Engineer: The target is a response regulator receiver protein from Alphaproteobacteria, possibly just one domain of it: MRLERLAYVDDDPDIREIARFALVELGGLDVRCWSGGAAFLAAAHDAWMPQMVLLDLGMPGLSGAEVVAAMRRDPTLRTVPVLVLTAVPDPARAVEGLGGVAGWLAKPFDPLRLAAAVRAVWVGREAQ

The starting design is a 90-residue minibinder: SNVSLPEFKAQVTEVIQAGFDELLDRQAKEEIDEAKFEALVKRTADLIEELRPKDGDPERTRFLDGALDFMRKMFRAQFDAYLAELAARQ

This is the structural model for those sequences.
């Protein structure tokens, strides 16, 4: 129904801190952060299950595509929508190969509007 | 304190928003360099500091300290992106 639990995956500690404040303190979301895709995929998703994953495509290690593919193979994560963060010139083309992500946000993003942007994607997804 | 917690957070956020809007406007006009950026950050920080709870309320104090840190990081990230964009135009 309402977006409450958001996973945020980004290897840049400063960007994680900016996004966490914007999403939690300004946006009222329940956010857990990971420094990389491998850490996110290895985490136990026990009593706290993300309703959406906000995923940085520019991380070292596992690519965003590899993370999405791994999520789709995991029975507990396969239906969790992914919203990607990307700085590439043609984001629509870049996300076509990611197996049906919910959308994308351009980098650099406006942290003051981040929670609203995430919620807009969530609402638009449910309207489908 | 004489305002609710949500109103206090809104007051702090409005100061951050106003400073950030000024940063974006000056970047669009190419009327900002490192010295002017630092002055804008200082003015914005000073305005946020004026909202610091005099009674020492722990929750409001934690929010304000976090908001100061957030403002400094987000303004710096925005300005560094602008400088990189300018450099790339050469």
């Amino acid at each position: 129904m309402r977006l409450e639990r958001l996973a945020y995956v980004d290897d840049d500690p400063d960007i994680r801190e900016i996004a966490r404040f914007a999403l939690v303190e300004l946006g009222g979301l329940d956010v857990r952060c990971w420094s990389g895709g491998a850490a996110f995929l290895a985490a136990a998703h026990d009593a706290w299950m993300p309703q959406m994953v906000l995923l940085d495509l520019g991380m070292p290690g596992l690519s965003g595509a590899e993370v999405v593919a791994a999520m789709r193979r995991d029975p507990t994560l396969r239906t969790v929508p992914v919203l990607v963060l990307t700085a590439v010139p043609d984001p629509a083309r870049a996300v076509e190969g990611l197996g049906g992500v919910a959308g994308w946000l351009a980098k650099p993003f406006d942290p003051l509007r981040l929670a609203a942007a995430v919620r807009a994607v969530w609402v638009g997804r449910e309207a489908q | 304190s004489n305002v609710s917690l949500p109103e206090f957070k809104a007051q702090v956020t409005e100061v951050i928003q106003a400073g950030f809007d000024e940063l974006l406007d000056r970047q669009a006009k190419e009327e900002i360099d490192e010295a002017k950026f630092e002055a804008l950050v200082k003015r914005t920080a000073d305005l946020i500091e004026e909202l610091r709870p005099k009674d020492g309320d722990p929750e409001r104090t934690r929010f304000l300290d976090g908001a100061l840190d957030f403002m400094r990081k987000m303004f710096r990230a925005q300005f560094d992106a602008y400088l990189a964009e300018l450099a790339a135009r050469q």

What is the site like?

Analyst: The target offers a hydrophobic patch of I18, F21, A22 and L26 on a helix and P111 and L112 on a loop, bordered by acidic E17 and E25. Binder helices 1 and 3 cover it. Every structure and binding outcome here is a computational prediction, not a measurement.

Engineer: The first round is D69H. Binder D69 sits in helix 3, near the like charge of target E17. What happens?

Analyst: Predicted binding is essentially unchanged. H69 hydrogen-bonds to E17 and binder K73 gains a salt bridge to target D14, but the repulsion apparently costs little. The start remains the reference, the best design so far.

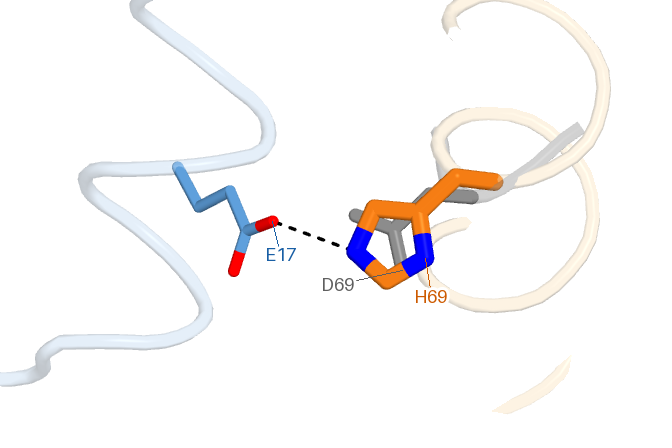
D69H beside target E17, with the old side chain gray, the new one orange and target residues blue. Each close-up shows one of several predicted models, with close polar atoms joined by dashes; some don't hold up in repeat predictions, and the text doesn't count them.

Engineer: What about F70E? That helix 3 ring touches target I18, F21, A22, L26, P111 and L112.

Analyst: A large predicted loss, so it is dropped. No reliable binding arrangement emerges, probably because a charge replaces the ring at the hydrophobic center.

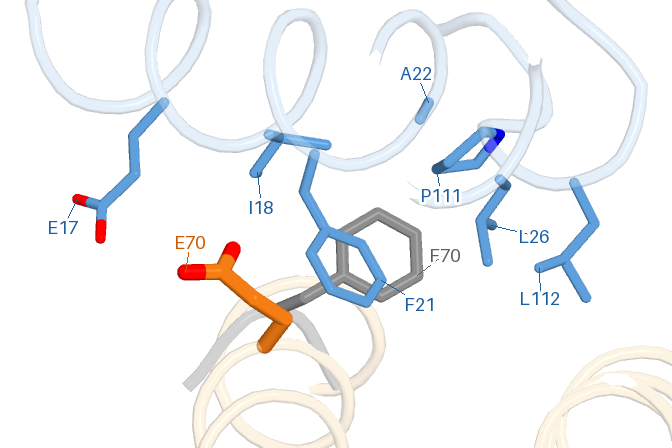
F70E with target I18, F21, A22, L26, P111 and L112.

Engineer: And K73R with Q78W, both in helix 3? K73 forms a salt bridge with target E17 and touches I18, while Q78 has no steady contact.

Analyst: This is expected to be a stronger binder and becomes the reference. R73 pairs with target D14 and lies against E17 and I18, while W78 covers P108, F109 and P111. Burying more loop surface may help, but neither change is isolated.

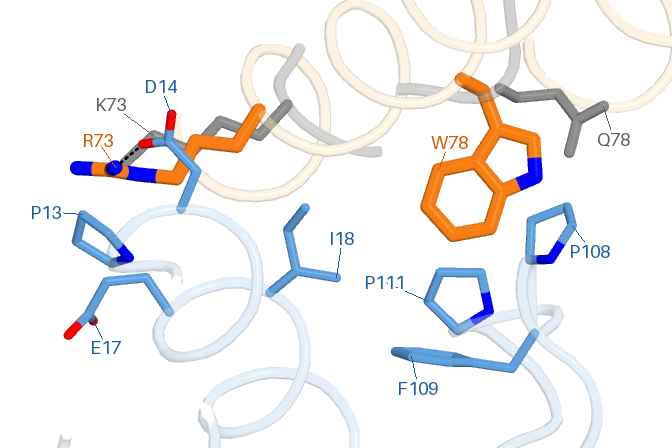
K73R and Q78W with target D14, E17, I18, P108, F109 and P111.

Engineer: How does R73M fare, replacing the arginine paired with target D14?

Analyst: The prediction stays level, and R73 stays. Methionine lies along D14, E17 and I18 without a salt bridge, suggesting that a long side chain serves here even uncharged.

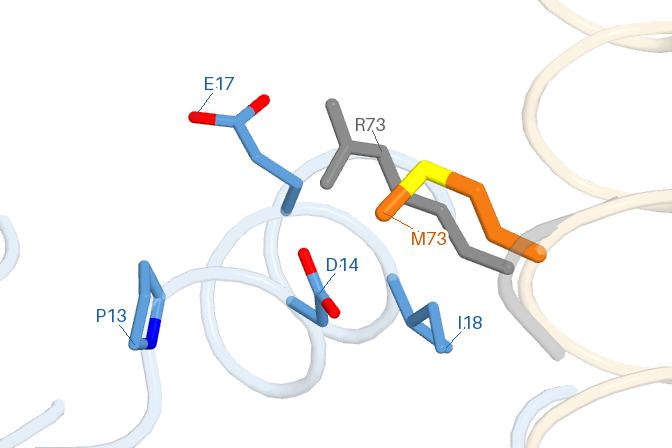
R73M with target D14, E17 and I18.

Engineer: Next is M74S, in helix 3, where methionine touches target I18, P111 and L112.

Analyst: It brings a predicted gain and joins the reference. Serine keeps I18 and P111, binder W78 shifts from P111 to D110, and binder A81 reaches P108. A smaller residue may let the helix settle differently, though the contacts give no clear explanation.

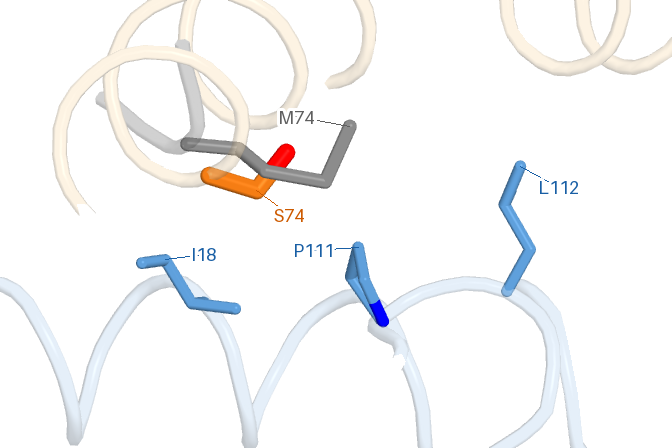
M74S with target I18, P111 and L112.

Engineer: What does Q17R do? Binder Q17, in helix 1, rests against target L112.

Analyst: Expected binding holds steady, so Q17 remains. Arginine keeps that contact, presumably through its similar nonpolar stem.

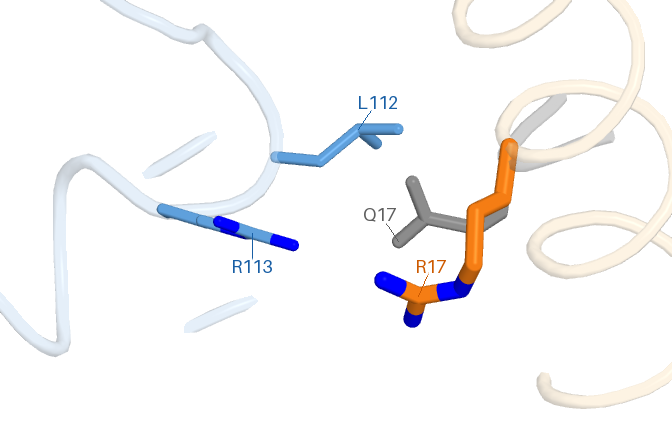
Q17R with target L112 and R113.

Engineer: And F63M with F70Y? In helix 3, F63 now touches target F21, and F70 fills the central patch.

Analyst: The pair is expected to be a much weaker binder and is discarded. The complex cannot be modelled with confidence. Burying tyrosine's hydroxyl could be costly, but F63M may contribute too.

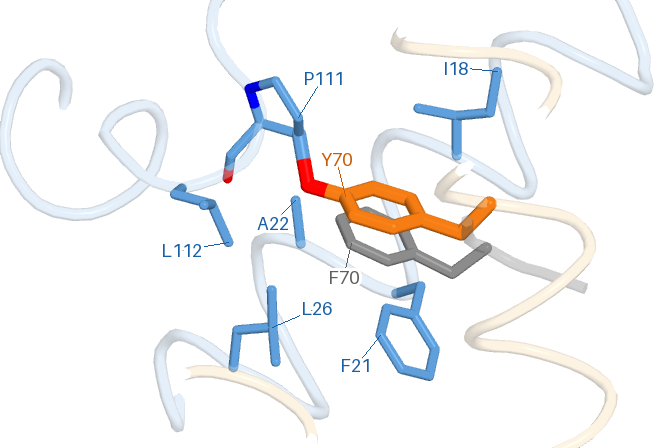
F70Y with target I18, F21, A22, L26, P111 and L112.

Engineer: What about Q17W with A81I? Binder Q17 touches target L112, and A81, in helix 3, touches P108.

Analyst: The predicted loss is large, and neither is kept. Both retain their partners, but binder F20 loses P111 and S74 loses I18. Added bulk at either position may shift the binder.

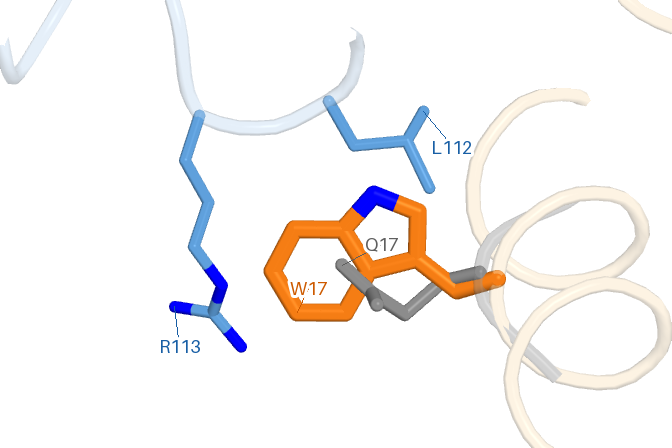
Q17W with target L112 and R113.

Engineer: Then comes A77W, in helix 3, where alanine only grazes target I15 and I18.

Analyst: That gives a predicted gain and a new reference. W77 lies against target I15, I18, K107, P108 and F109, and binder W78 now hydrogen-bonds to the F109 backbone. The broad ring seems to fill unused space between the target's helix and loop.

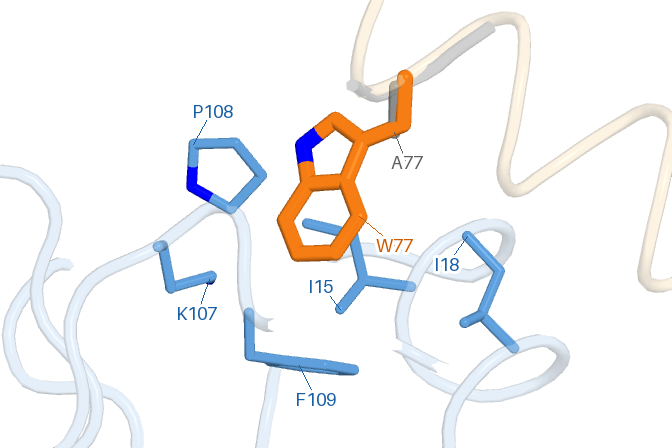
A77W with target I15, I18, K107, P108 and F109.

Engineer: How about Q17K with A67Y? Binder Q17 meets target L112, and A67, in helix 3, meets F21.

Analyst: Expect a weaker binder, so the reference stands. K17 approaches the like charge of target R113, although binder D21 gains a salt bridge there. Y67 still touches F21, but binder F63 loses F21 and L26. Repulsion or crowding could be responsible.

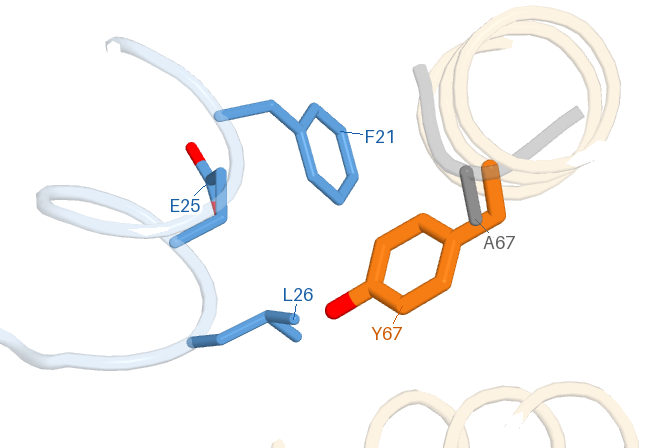
A67Y with target F21, E25 and L26.

Engineer: And F63I? That binder ring lies against target F21, E25 and L26.

Analyst: It makes no real predicted difference and is set aside. Isoleucine only brushes F21 and E25, while binder K9 gains a hydrogen bond to the E25 backbone. This ring appears dispensable.

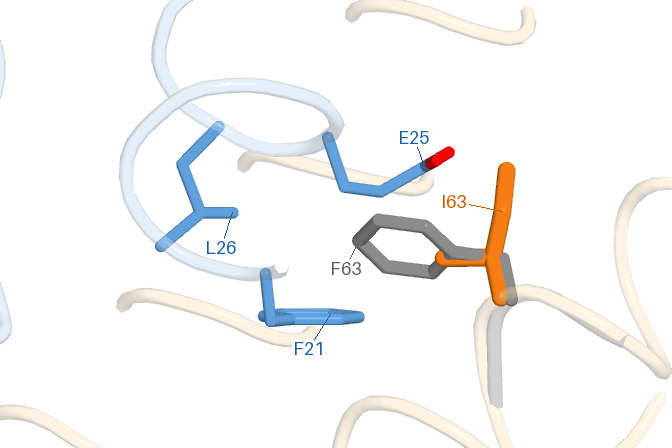
F63I with target F21, E25 and L26.

Engineer: What happens with W77F? The tryptophan spans target I15, I18 and the loop from K107 to F109.

Analyst: A predicted loss, so W77 stays. Phenylalanine misses F109 while keeping the rest, suggesting that the larger ring fills this space better.

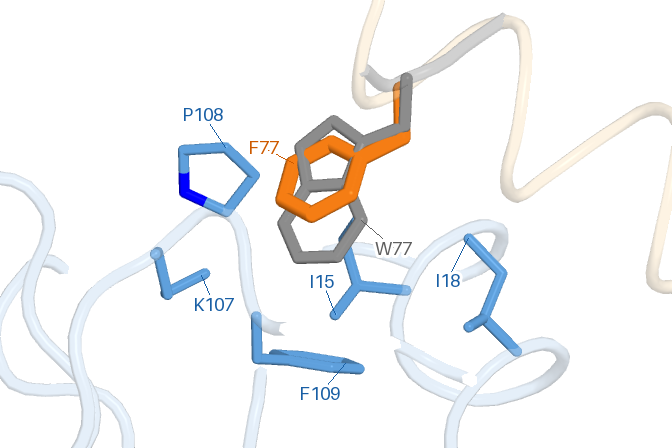
W77F with target I15, I18, K107, P108 and F109.

Engineer: And T13V, in helix 1, where threonine skims target L26 and L112?

Analyst: Predicted binding hardly moves, and T13 remains. The similarly sized valine also just skims them, probably too distant for its hydrophobicity to matter.

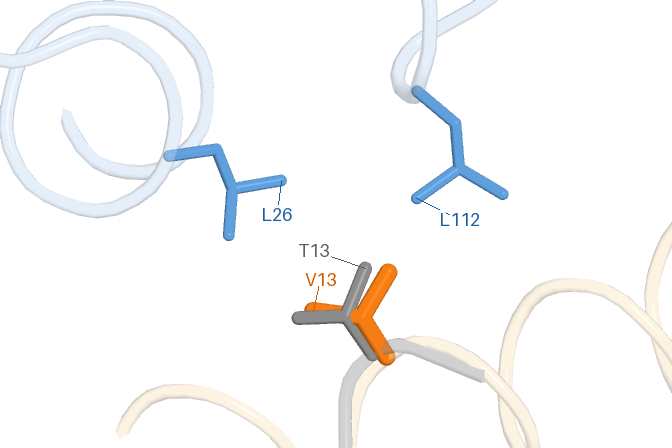
T13V with target L26 and L112.

Engineer: What does A67D do, where the binder's methyl group meets target F21?

Analyst: It causes a large predicted loss and is dropped. D67 still touches F21, but binder F63 loses F21 and E25, and W78 loses its backbone hydrogen bond. Pressing a carboxylate against an aromatic ring likely unsettles the interface.

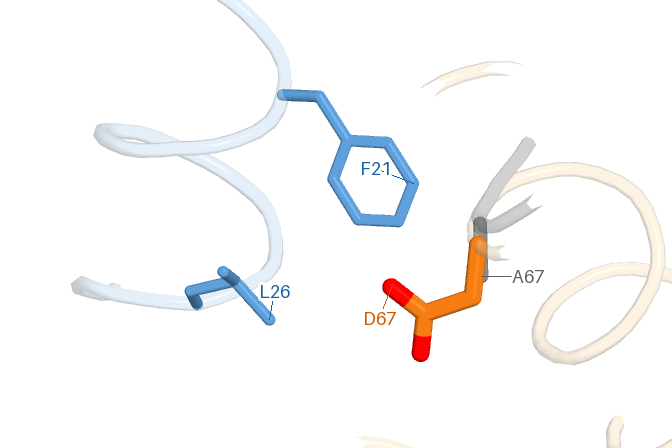
A67D with target F21 and L26.

Engineer: Next is I16T, in helix 1, where isoleucine leans on target L112.

Analyst: The result is a predicted tie, leaving I16 in place. Threonine scarcely reaches L112, so this contact seems secondary.

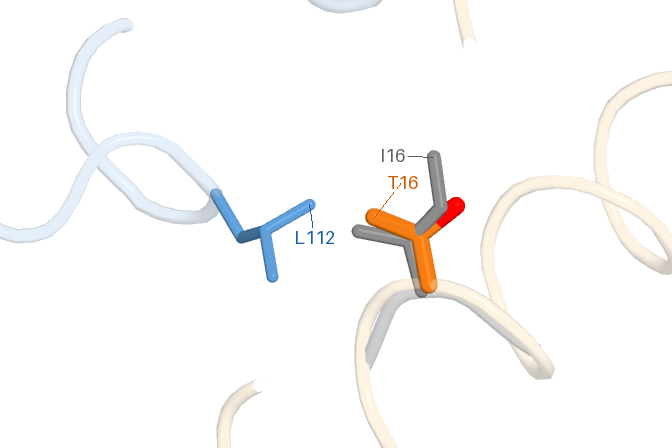
I16T with target L112.

Engineer: What about S74A? The binder's serine now touches only target P111.

Analyst: No appreciable change is predicted, and S74 stays. Alanine touches I18 and P111, and the hydroxyl appears unnecessary.

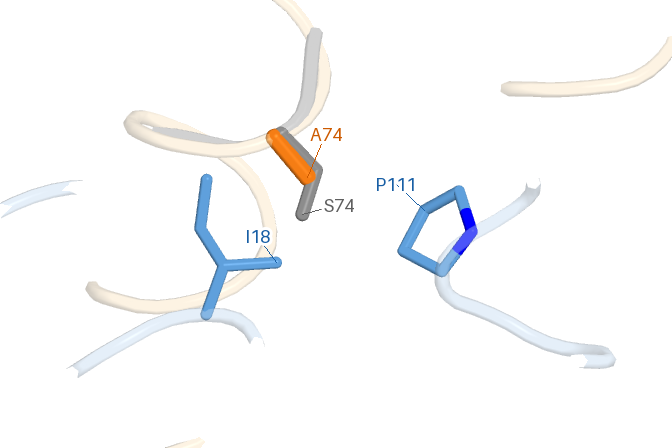
S74A with target I18 and P111.

Engineer: And S74M, swapping that serine beside target P111 back to methionine?

Analyst: It is expected to bind about equally well and is not adopted. M74 reaches I18, P111 and L112, while binder F20 and W78 lose P111. Serine's earlier advantage does not recur with W77 present, so it may depend on its neighbors.

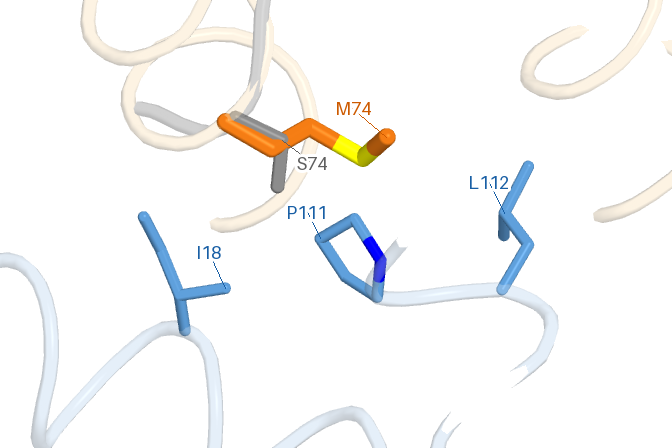
S74M with target I18, P111 and L112.

Engineer: How do K9E and F20W fare, in helix 1? K9 has a salt bridge to target E25, and F20 touches P111 and L112.

Analyst: Together they are predicted to be neutral, and neither is carried forward. E9 faces the like charge of E25, W20 adds a hydrogen bond to target D110, and binder W78 loses its own to F109. The effects may cancel or simply be small.

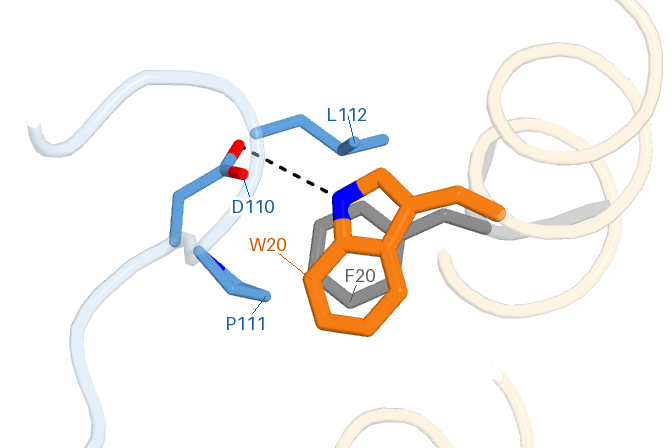
F20W with target D110, P111 and L112.

Engineer: And A67P with F70K? Binder A67 touches target F21, and F70 occupies the hydrophobic center.

Analyst: A much weaker binder is expected, with no trustworthy placement on the target, so both are dropped. Proline could distort helix 3 and lysine would bury a charge, and either might be enough.

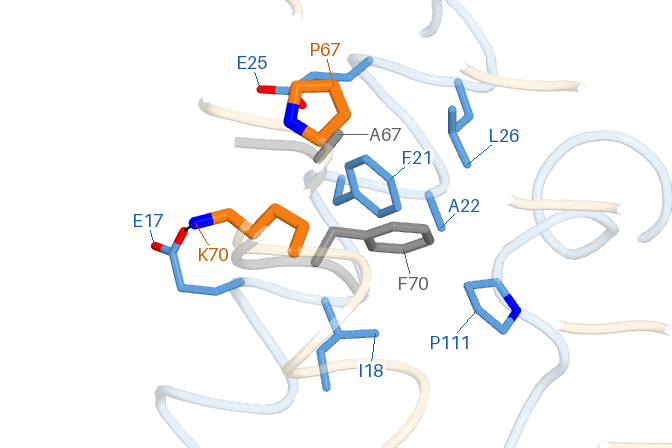
F70K and A67P with target I18, F21, A22, L26 and P111.

Engineer: Which design comes out best?

Analyst: The one carrying K73R, M74S, A77W and Q78W. It shows a large predicted gain over the start and a confidently modelled interface: SNVSLPEFKAQVTEVIQAGFDELLDRQAKEEIDEAKFEALVKRTADLIEELRPKDGDPERTRFLDGALDFMRRSFRWWFDAYLAELAARQ

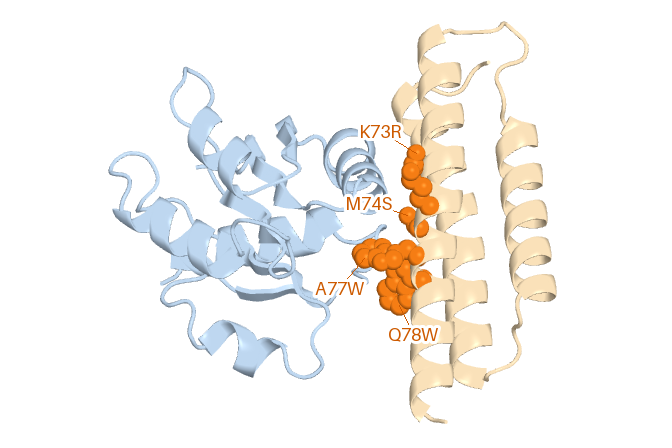
The final complex, with the target pale blue, the binder pale orange and side chains that differ from the start as orange spheres.

Engineer: So what does this target want from a binder?

Analyst: The predictions favor a hydrophobic face on helix 3, with F70 in the central patch, a small nonpolar A67 against target F21, and W77 spanning the target's helix and loop. They also favor W78 along that loop with a long side chain at 73, though that gain comes as a pair. Position 74 accepts serine, alanine or methionine once W77 is present, and binder positions 13, 16, 63 and 69 tolerate the changes tried. Individual salt bridges at the rim seem to matter less than nonpolar fit.

The predictions argue against an acidic residue at 67 or 70 and a smaller ring at 77. Paired changes also urge caution with tyrosine or lysine at 70, tyrosine or proline at 67, and added bulk at 17 and 81 together.